# Reading a nanobody interface on a PadR family regulator

The starting design is a nanobody that lies against its target, a DNA-binding PadR family transcriptional regulator, using CDR2, CDR3 and the framework face between them. All structures and outcomes here are computed, and nothing has been measured in the lab.

Target sequence: MFGAGDLRFVILQLISEKPSHGYEIIKSIQERLGGMYAPSPGVVYPMLTMLEEMGHATVVSEGARKLYTITEEGSKALAENKAVVEALFARMDRTRTEQANDRAPQIERAVENFRMALRMKAGPLTTEQIHAITDIIDAAAKQIERV

Starting nanobody: EVQLVESGGGLVQPGGSLRLSCAASGFTLSSGTNSWVRQAPGKGLEWIGRINSDNYIMYNPSLKSLVTISRDNSKNTLYLQMNSLRAEDTATYYCAREDDDSSFLRGWLSGETTYWGQGTTVTVSS

A model of the two together, with the target as the first chain:
């Protein structure tokens, strides 16, 4: 999706729009990508720590949560890299538009279920199992043609 | 020995939260794709989501607002955070690890191994 350098600018832009907790940043990125994809907390939180250490973000503890706010230095970094930031958000908008134009997320979900069902079969398949699985797949294909 | 061991299941009240863990030994989780699936009693599999080796997560659209997947590479552990739990979330939850593969069928047909845990049971009941 994005390299580490790209993610830094996405995070800076998001906190410049609104001071945010790490969870809110992850959900904002997920929403901008159309809801199906999100960056891992294991990538986002170390990046937030790096931004604080660079002086681009400040953090205030609110109980068990940390609120991240952009600094003047962070805002300057965004301004100096405006074209890159705009290109990154345009790419995110294209991803969201492509996902919204997907034929059916429900079909993708069903295919993932099917994939995991196959992967759950342990060990070598017997001839009987091969025939049974083949018949199931052939029947599904035939039924799809009739929809 | 290669193992995936799920933990953190149990009885929880409706509206509650639970974090499931999947600890790996004998291989590195982050070098492949890690998945969560669940199976309610008497029902088929329901894919929850996956995290790829590139650290991006894909969620089942029906569950995306209820769950969060994460991976702690220093502990070689995959997590599933579940919030606002309901009775229909009662299931056995499994983790899996497989190689990243753009052609899943060819890998499976050629004998590529998917590692599965034994599952941890979550019961959501008053």
């Amino acid at each position: 999706m994005f390299g580490a350098g790209d993610l830094r600018f996405v995070i800076l832009q998001l906190i410049s729009e609104k001071p945010s907790h790490g969870y809110e940043i992850i959900k904002s990125i997920q929403e901008r990508l159309g809801g199906m994809y999100a960056p891992s907390p294991g990538v986002v939180y170390p990046m937030l720590t790096m931004l604080e250490e660079m002086g681009h973000a400040t953090v205030v503890s609110e109980g068990a949560r940390k609120l991240y706010t952009i600094t003047e230095e962070g805002s300057k970094a965004l301004a100096e890299n405006k074209a890159v930031v705009e290109a990154l958000f345009a790419r995110m908008d294209r991803t969201r538009t492509e996902q919204a134009n997907d034929r059916a997320p429900q079909i993708e979900r069903a295919v993932e279920n099917f994939r995991m069902a196959l992967r759950m079969k342990a060990g070598p398949l017997t001839t009987e199992q091969i025939h049974a699985i083949t018949d199931i797949i052939d029947a599904a294909a035939k039924q799809i043609e009739r929809v | 020995e290669v193992q995936l061991v799920e933990s953190g299941g149990g009885l929880v009240q409706p509206g509650g939260s639970l974090r499931l863990s999947c600890a790996a030994s004998g291989f590195t989780l982050s070098s492949g794709t890690n998945s969560w699936v669940r199976q309610a009693p008497g029902k088929g599999l329901e894919w929850i989501g996956r995290i790829n080796s590139d650290n991006y997560i894909m969620y089942n659209p029906s569950l995306k607002s209820l769950v969060t997947i994460s991976r702690d590479n220093s502990k070689n552990t995959l997590y599933l955070q579940m919030n606002s739990l309901r009775a229909e979330d009662t299931a056995t939850y499994y983790c899996a690890r497989e190689d990243d593969d753009s052609s899943f069928l060819r890998g499976w047909l050629s004998g590529e191994t998917t590692y599965w845990g034994q599952g941890t049971t979550v019961t959501v009941s008053s």

Numbering runs sequentially along each chain, without an antibody scheme. In CDR2, binder N55, I57 and Y59 pair backbone to backbone with target S40, A38 and M36. Framework residues V37, L45, W47 and W116 cover a target helix from E112 to M120, while CDR3 gathers around that helix's R115, L118 and R119. Each variant makes one replacement in the current lead, which at first is this design.

## CDR3 and the target's arginines

Problem: What does reversing a CDR3 charge with D101K do?

Solution: Predicted binding is about the same, so D101 stays. Neither aspartate nor lysine keeps a steady hold on the target, which may explain the indifference, although binder E98 loses its salt bridge to target R115.

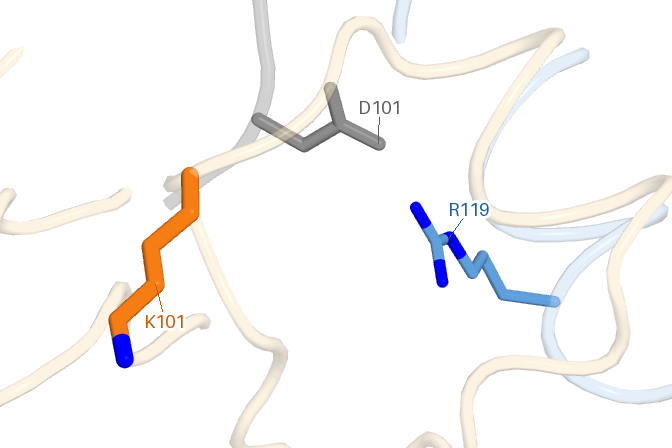
D101K near target R119, with the old side chain in gray, the new one in orange and target residues in blue. Only one of the repeated predictions is pictured each time, with dashes for its possible hydrogen bonds; the text counts only contacts that most of the models share.

Problem: How does the design respond when F104G removes an aromatic side chain?

Solution: This variant is a better predicted binder and becomes the current lead. Phenylalanine rests against target R115, whereas glycine only grazes R115 and R119. Elsewhere, binder L105 now meets target L118, and binder P61 reaches target P105 and R109. Removing the ring may let the surrounding surfaces settle together.

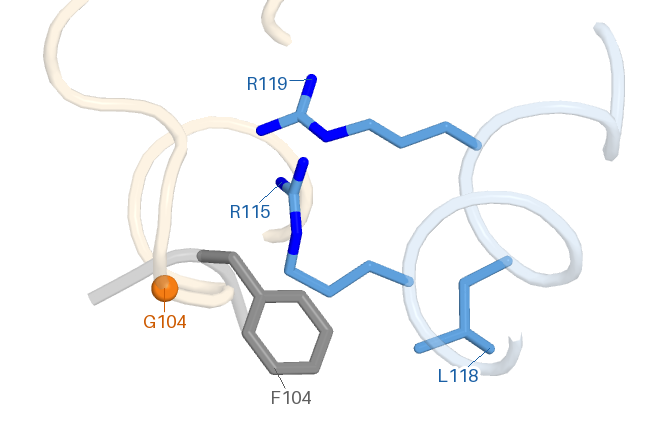
F104G beside target R115, L118 and R119.

Problem: What happens when E98M trades a charge for a flexible, nonpolar chain?

Solution: The prediction is essentially unchanged, and E98 is kept. Glutamate forms salt bridges with target R115 and R119. Methionine gives these up but still lies against R119 and adds target M116, so nonpolar contact plausibly offsets the lost charge pairing.

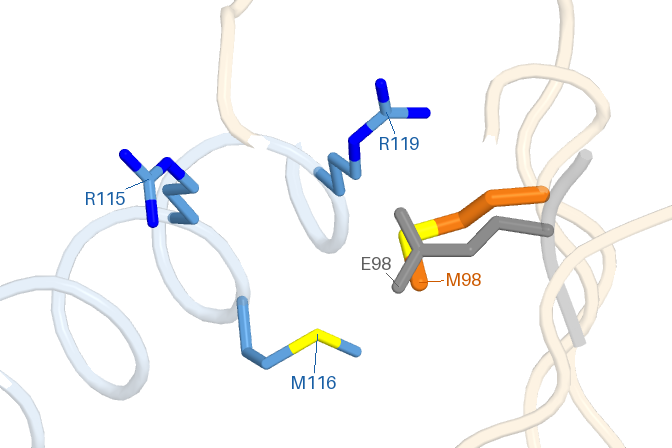
E98M among target R115, M116 and R119.

## CDR2 along the target's strand

Problem: Does moving a side-chain branch with I57L matter?

Solution: Yes, I57L gives a better predicted binder and joins F104G in the current lead. Both residues hydrogen-bond through their backbone to target A38 and touch target S40, but leucine also nestles against A38. Binder N55 gains another hydrogen bond to S40. Branching farther from the backbone may fit these closely paired strands more comfortably.

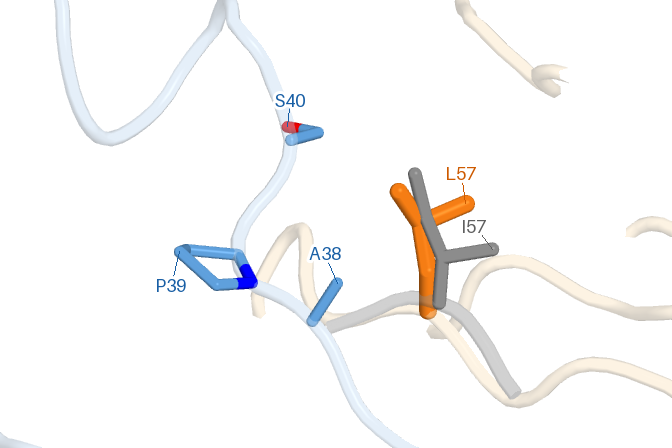
I57L alongside target A38, P39 and S40.

Problem: Next door, what comes of exchanging a ring for a branched chain with Y56I?

Solution: The result is a poorer predicted binder, so tyrosine stays. It spans target M1, F2, P39 and V43 and hydrogen-bonds to the F2 backbone. Isoleucine retains only M1, and seems too short to cover this largely nonpolar patch.

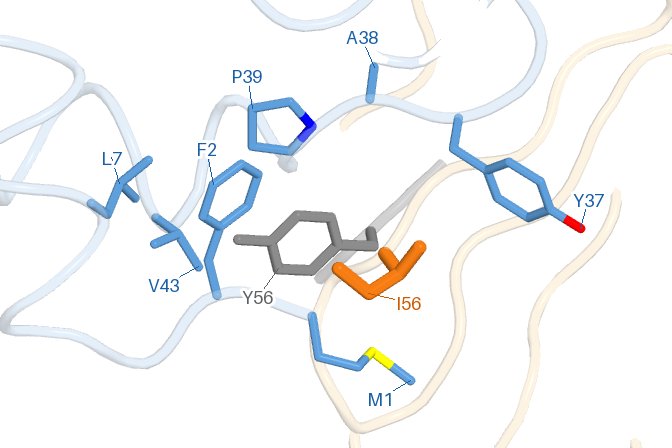
Y56I with target M1, F2, P39, V43 and their neighbors.

Problem: What is the effect of deleting a hydroxyl group with Y59F?

Solution: Y59F is a poorer predicted binder and is set aside. The backbone hydrogen bond to target M36 survives, while binder W47 loses touch with M36 and binder L45 picks up target M116. The hydroxyl has no steady partner on the target, so the contacts leave this result largely unexplained.

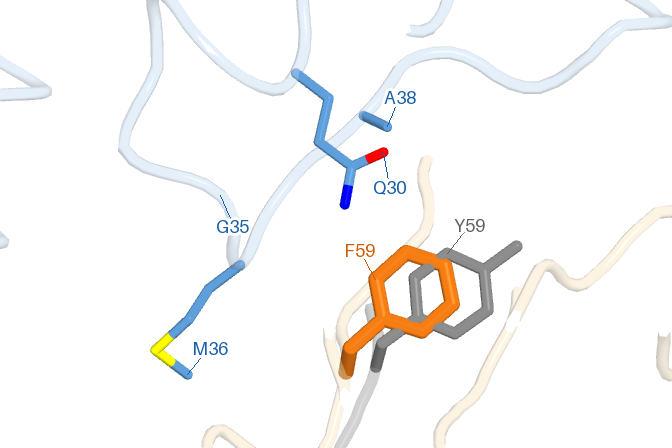
Y59F near target Q30, G35, M36 and A38.

Problem: How does M58R, which puts a positive charge into CDR2, fare?

Solution: It makes a poorer predicted binder, and M58 remains. Methionine lies against target M36, Y37 and E108. Arginine keeps Y37 and forms a salt bridge with E108, but lets go of M36. Binder W47 also loses M36, and binder Y56 no longer rests on target F2. The new charge pair apparently cannot repay the lost nonpolar contact.

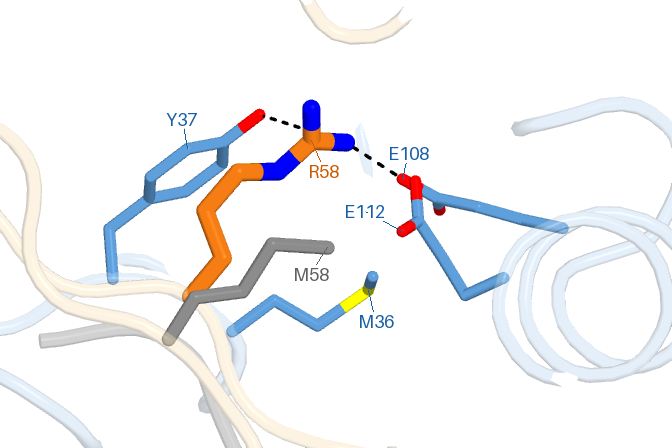
M58R with target M36, Y37, E108 and E112.

Problem: What does a long, flexible side chain do in Y56M?

Solution: This is a poorer predicted binder than the current lead, which stands. Methionine reaches target M1, F2, Y37, A38 and P39, but lacks tyrosine's contact with V43 and its hydrogen bond to F2. Binder N55 also drops a hydrogen bond to target S40, though binder D54 gains one to target M1. A flexible chain can touch much of the patch and perhaps still fill it less well than a flat ring.

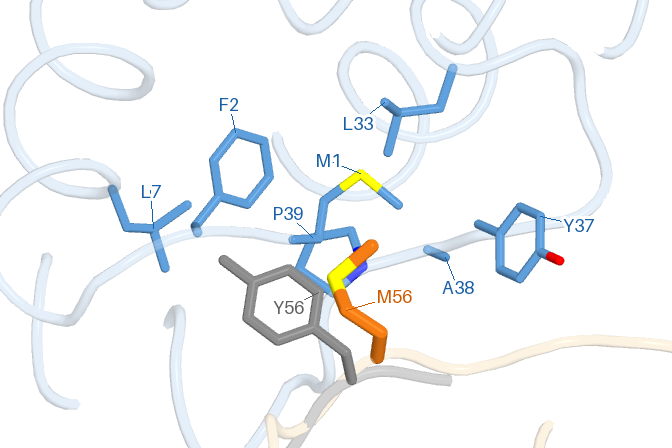
Y56M with target residues including M1, F2, Y37, A38 and P39.

Problem: What follows when N55W swaps a small amide for a large ring?

Solution: A poorer predicted binder results, so N55 is retained. Tryptophan preserves the backbone pairing with target S40 and spreads over S40, G42 and V43, where asparagine leans only on V43. However, the additional hydrogen bond to S40 disappears, as do contacts from binder K64 to target G35 and binder Y94 to target M120. Polar fit may count for more than bulk here.

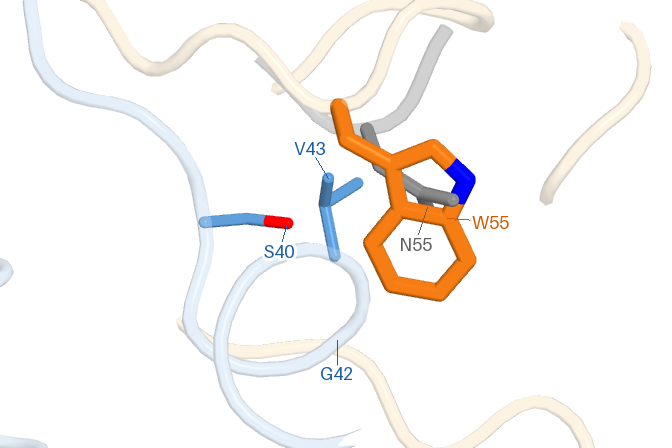
N55W beside target S40, G42 and V43.

Problem: How does the interface take to a charged chain in place of a ring with Y59R?

Solution: The variant is a poorer predicted binder and is not carried forward. Tyrosine's backbone bond to target M36 is gone, and arginine finds no lasting partner. Binder N55 also loses its hydrogen bonds to target S40, suggesting that the strand pairing loosens, despite some new contacts along the target helix.

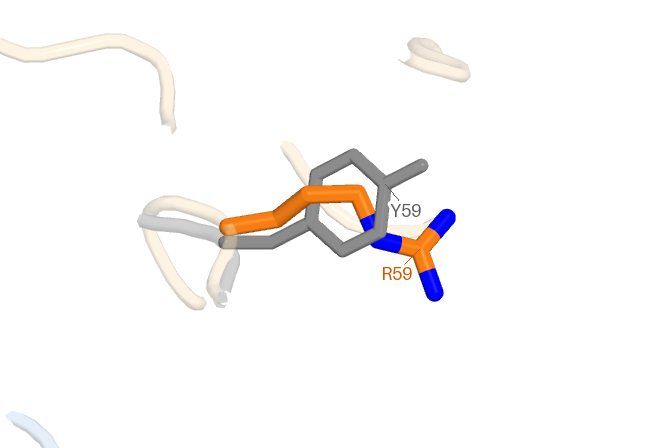
Y59R, with the old binder laid onto the new pose.

Problem: What does enlarging the aromatic ring with Y56W bring?

Solution: Y56W is a better predicted binder and becomes the current lead. Tryptophan keeps target M1, F2, P39 and V43 and adds L33 and A38, while giving up the hydrogen bond to F2. Broad, rigid coverage seems to matter more than that bond. In CDR3, binder S103 gains a backbone hydrogen bond to target R115, and binder E112 a salt bridge to target R119, which may also contribute.

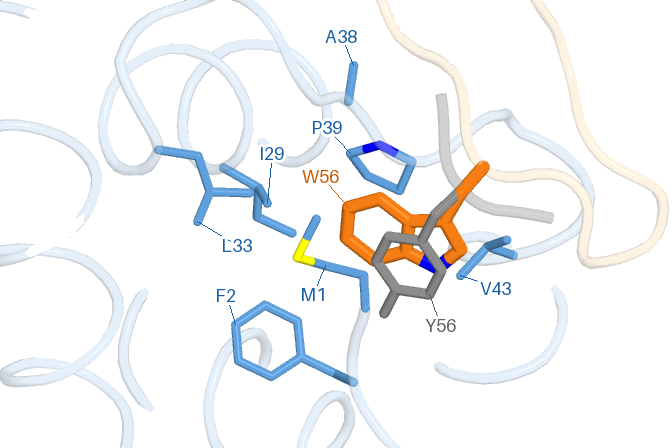
Y56W among target M1, F2, I29, L33, A38, P39 and V43.

## The target's N-terminal patch and arginine-bearing helix

Problem: How does a compact nonpolar residue behave in W56V?

Solution: Valine makes a far poorer predicted binder, so W56 stays. Tryptophan's wide footprint shrinks to glancing contact with target M1, Y37 and A38, and binder N55 loses a hydrogen bond to target S40. Nonpolar character without reach appears to be insufficient.

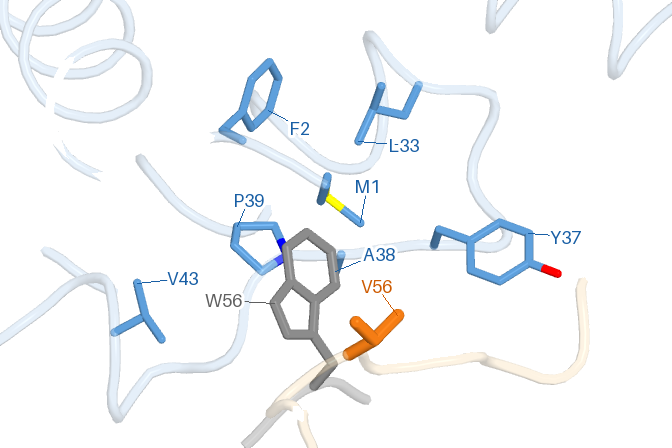
W56V with target M1, F2, L33, Y37, A38, P39 and V43.

Problem: Does adding a negative charge to CDR3 with G104D change anything?

Solution: The variant is neither a better nor a poorer predicted binder, and glycine is kept. Where glycine brushes target R115 and R119, aspartate brushes only R119. It forms no salt bridge, and binder E112 loses its own to R119. Merely placing an acid near arginines does not guarantee a pairing.

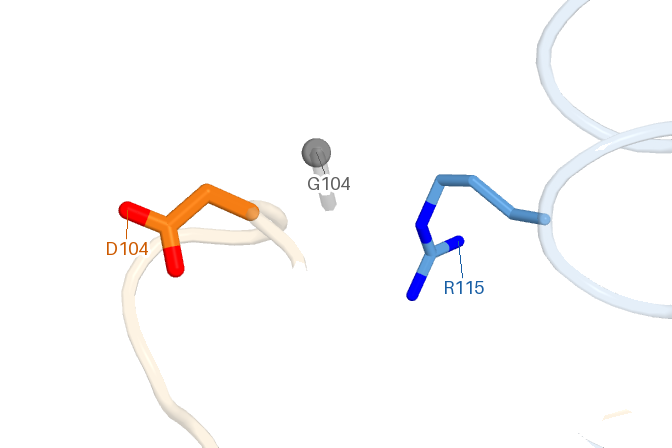
G104D near target R115.

Problem: Where does a small polar side chain leave the design in W56S?

Solution: W56S is a far poorer predicted binder, and the current lead holds. Serine touches only target Y37, abandoning M1, F2, L33, A38, P39 and V43. As with valine, the likely cost is leaving that nonpolar surface uncovered.

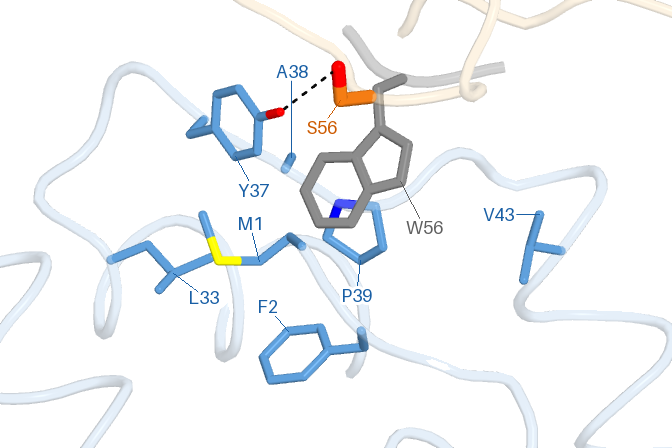
W56S with target M1, F2, L33, Y37, A38, P39 and V43.

Problem: What about a longer acidic side chain in CDR3, with G104E?

Solution: Predicted binding stays level, so G104 remains. In place of glycine's light contacts, glutamate makes a backbone hydrogen bond to target R119, but no salt bridge. A backbone hydrogen bond to target R115 passes from binder S103 to S102. Since both acids are tolerated, the benefit of F104G probably comes from removing phenylalanine more than from anything unique to glycine.

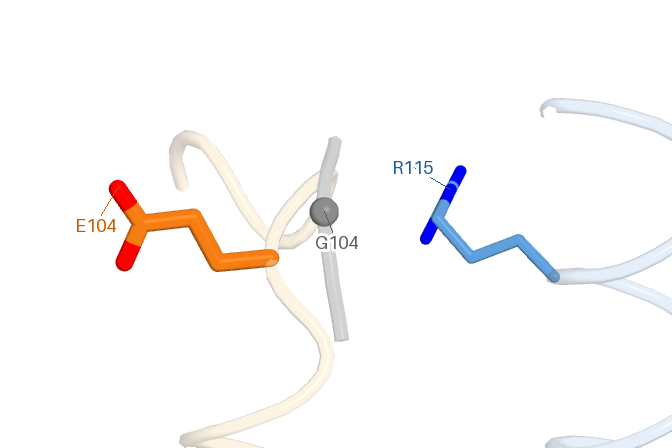
G104E near target R115.

## The interface as a whole

The best design of the series combines Y56W, I57L and F104G. It is a far better predicted binder than the start, and its interface is modelled with moderate confidence.

Final nanobody: EVQLVESGGGLVQPGGSLRLSCAASGFTLSSGTNSWVRQAPGKGLEWIGRINSDNWLMYNPSLKSLVTISRDNSKNTLYLQMNSLRAEDTATYYCAREDDDSSGLRGWLSGETTYWGQGTTVTVSS

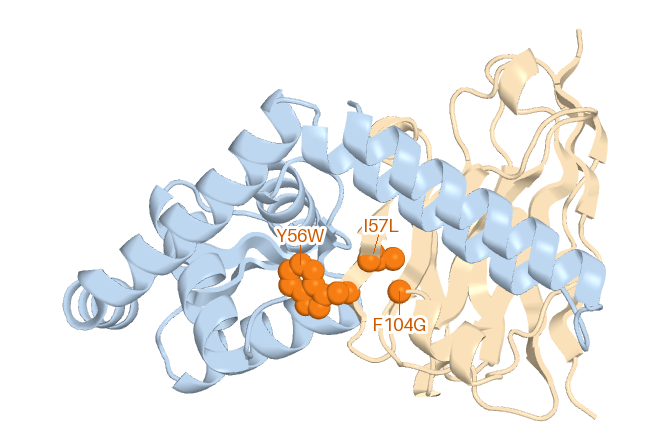
The whole final complex, with the target in pale blue, the binder in pale orange and side chains that differ from the start as orange spheres.

For this target, the predictions favor a CDR2 that pairs its backbone with target M36, A38 and S40 and sets a large aromatic residue at binder position 56. Tryptophan does best there, followed by tyrosine; isoleucine and methionine fall short of tyrosine, and valine and serine fall far short of tryptophan. Around it, they prefer asparagine to tryptophan at 55, leucine to isoleucine at 57, methionine to arginine at 58, and tyrosine to phenylalanine or arginine at 59.

Along the target helix, binder V37, L45, W47, W108 and W116 supply the modelled nonpolar contact, and binder R50 pairs with target E112, although no variant tests these positions. The CDR3 sites that are varied are more forgiving: 98 accepts glutamate or methionine, 101 either charge, and 104 glycine or an acid. The predictions argue against phenylalanine at 104, arginine at 58 or 59 and, above all, a small side chain at 56.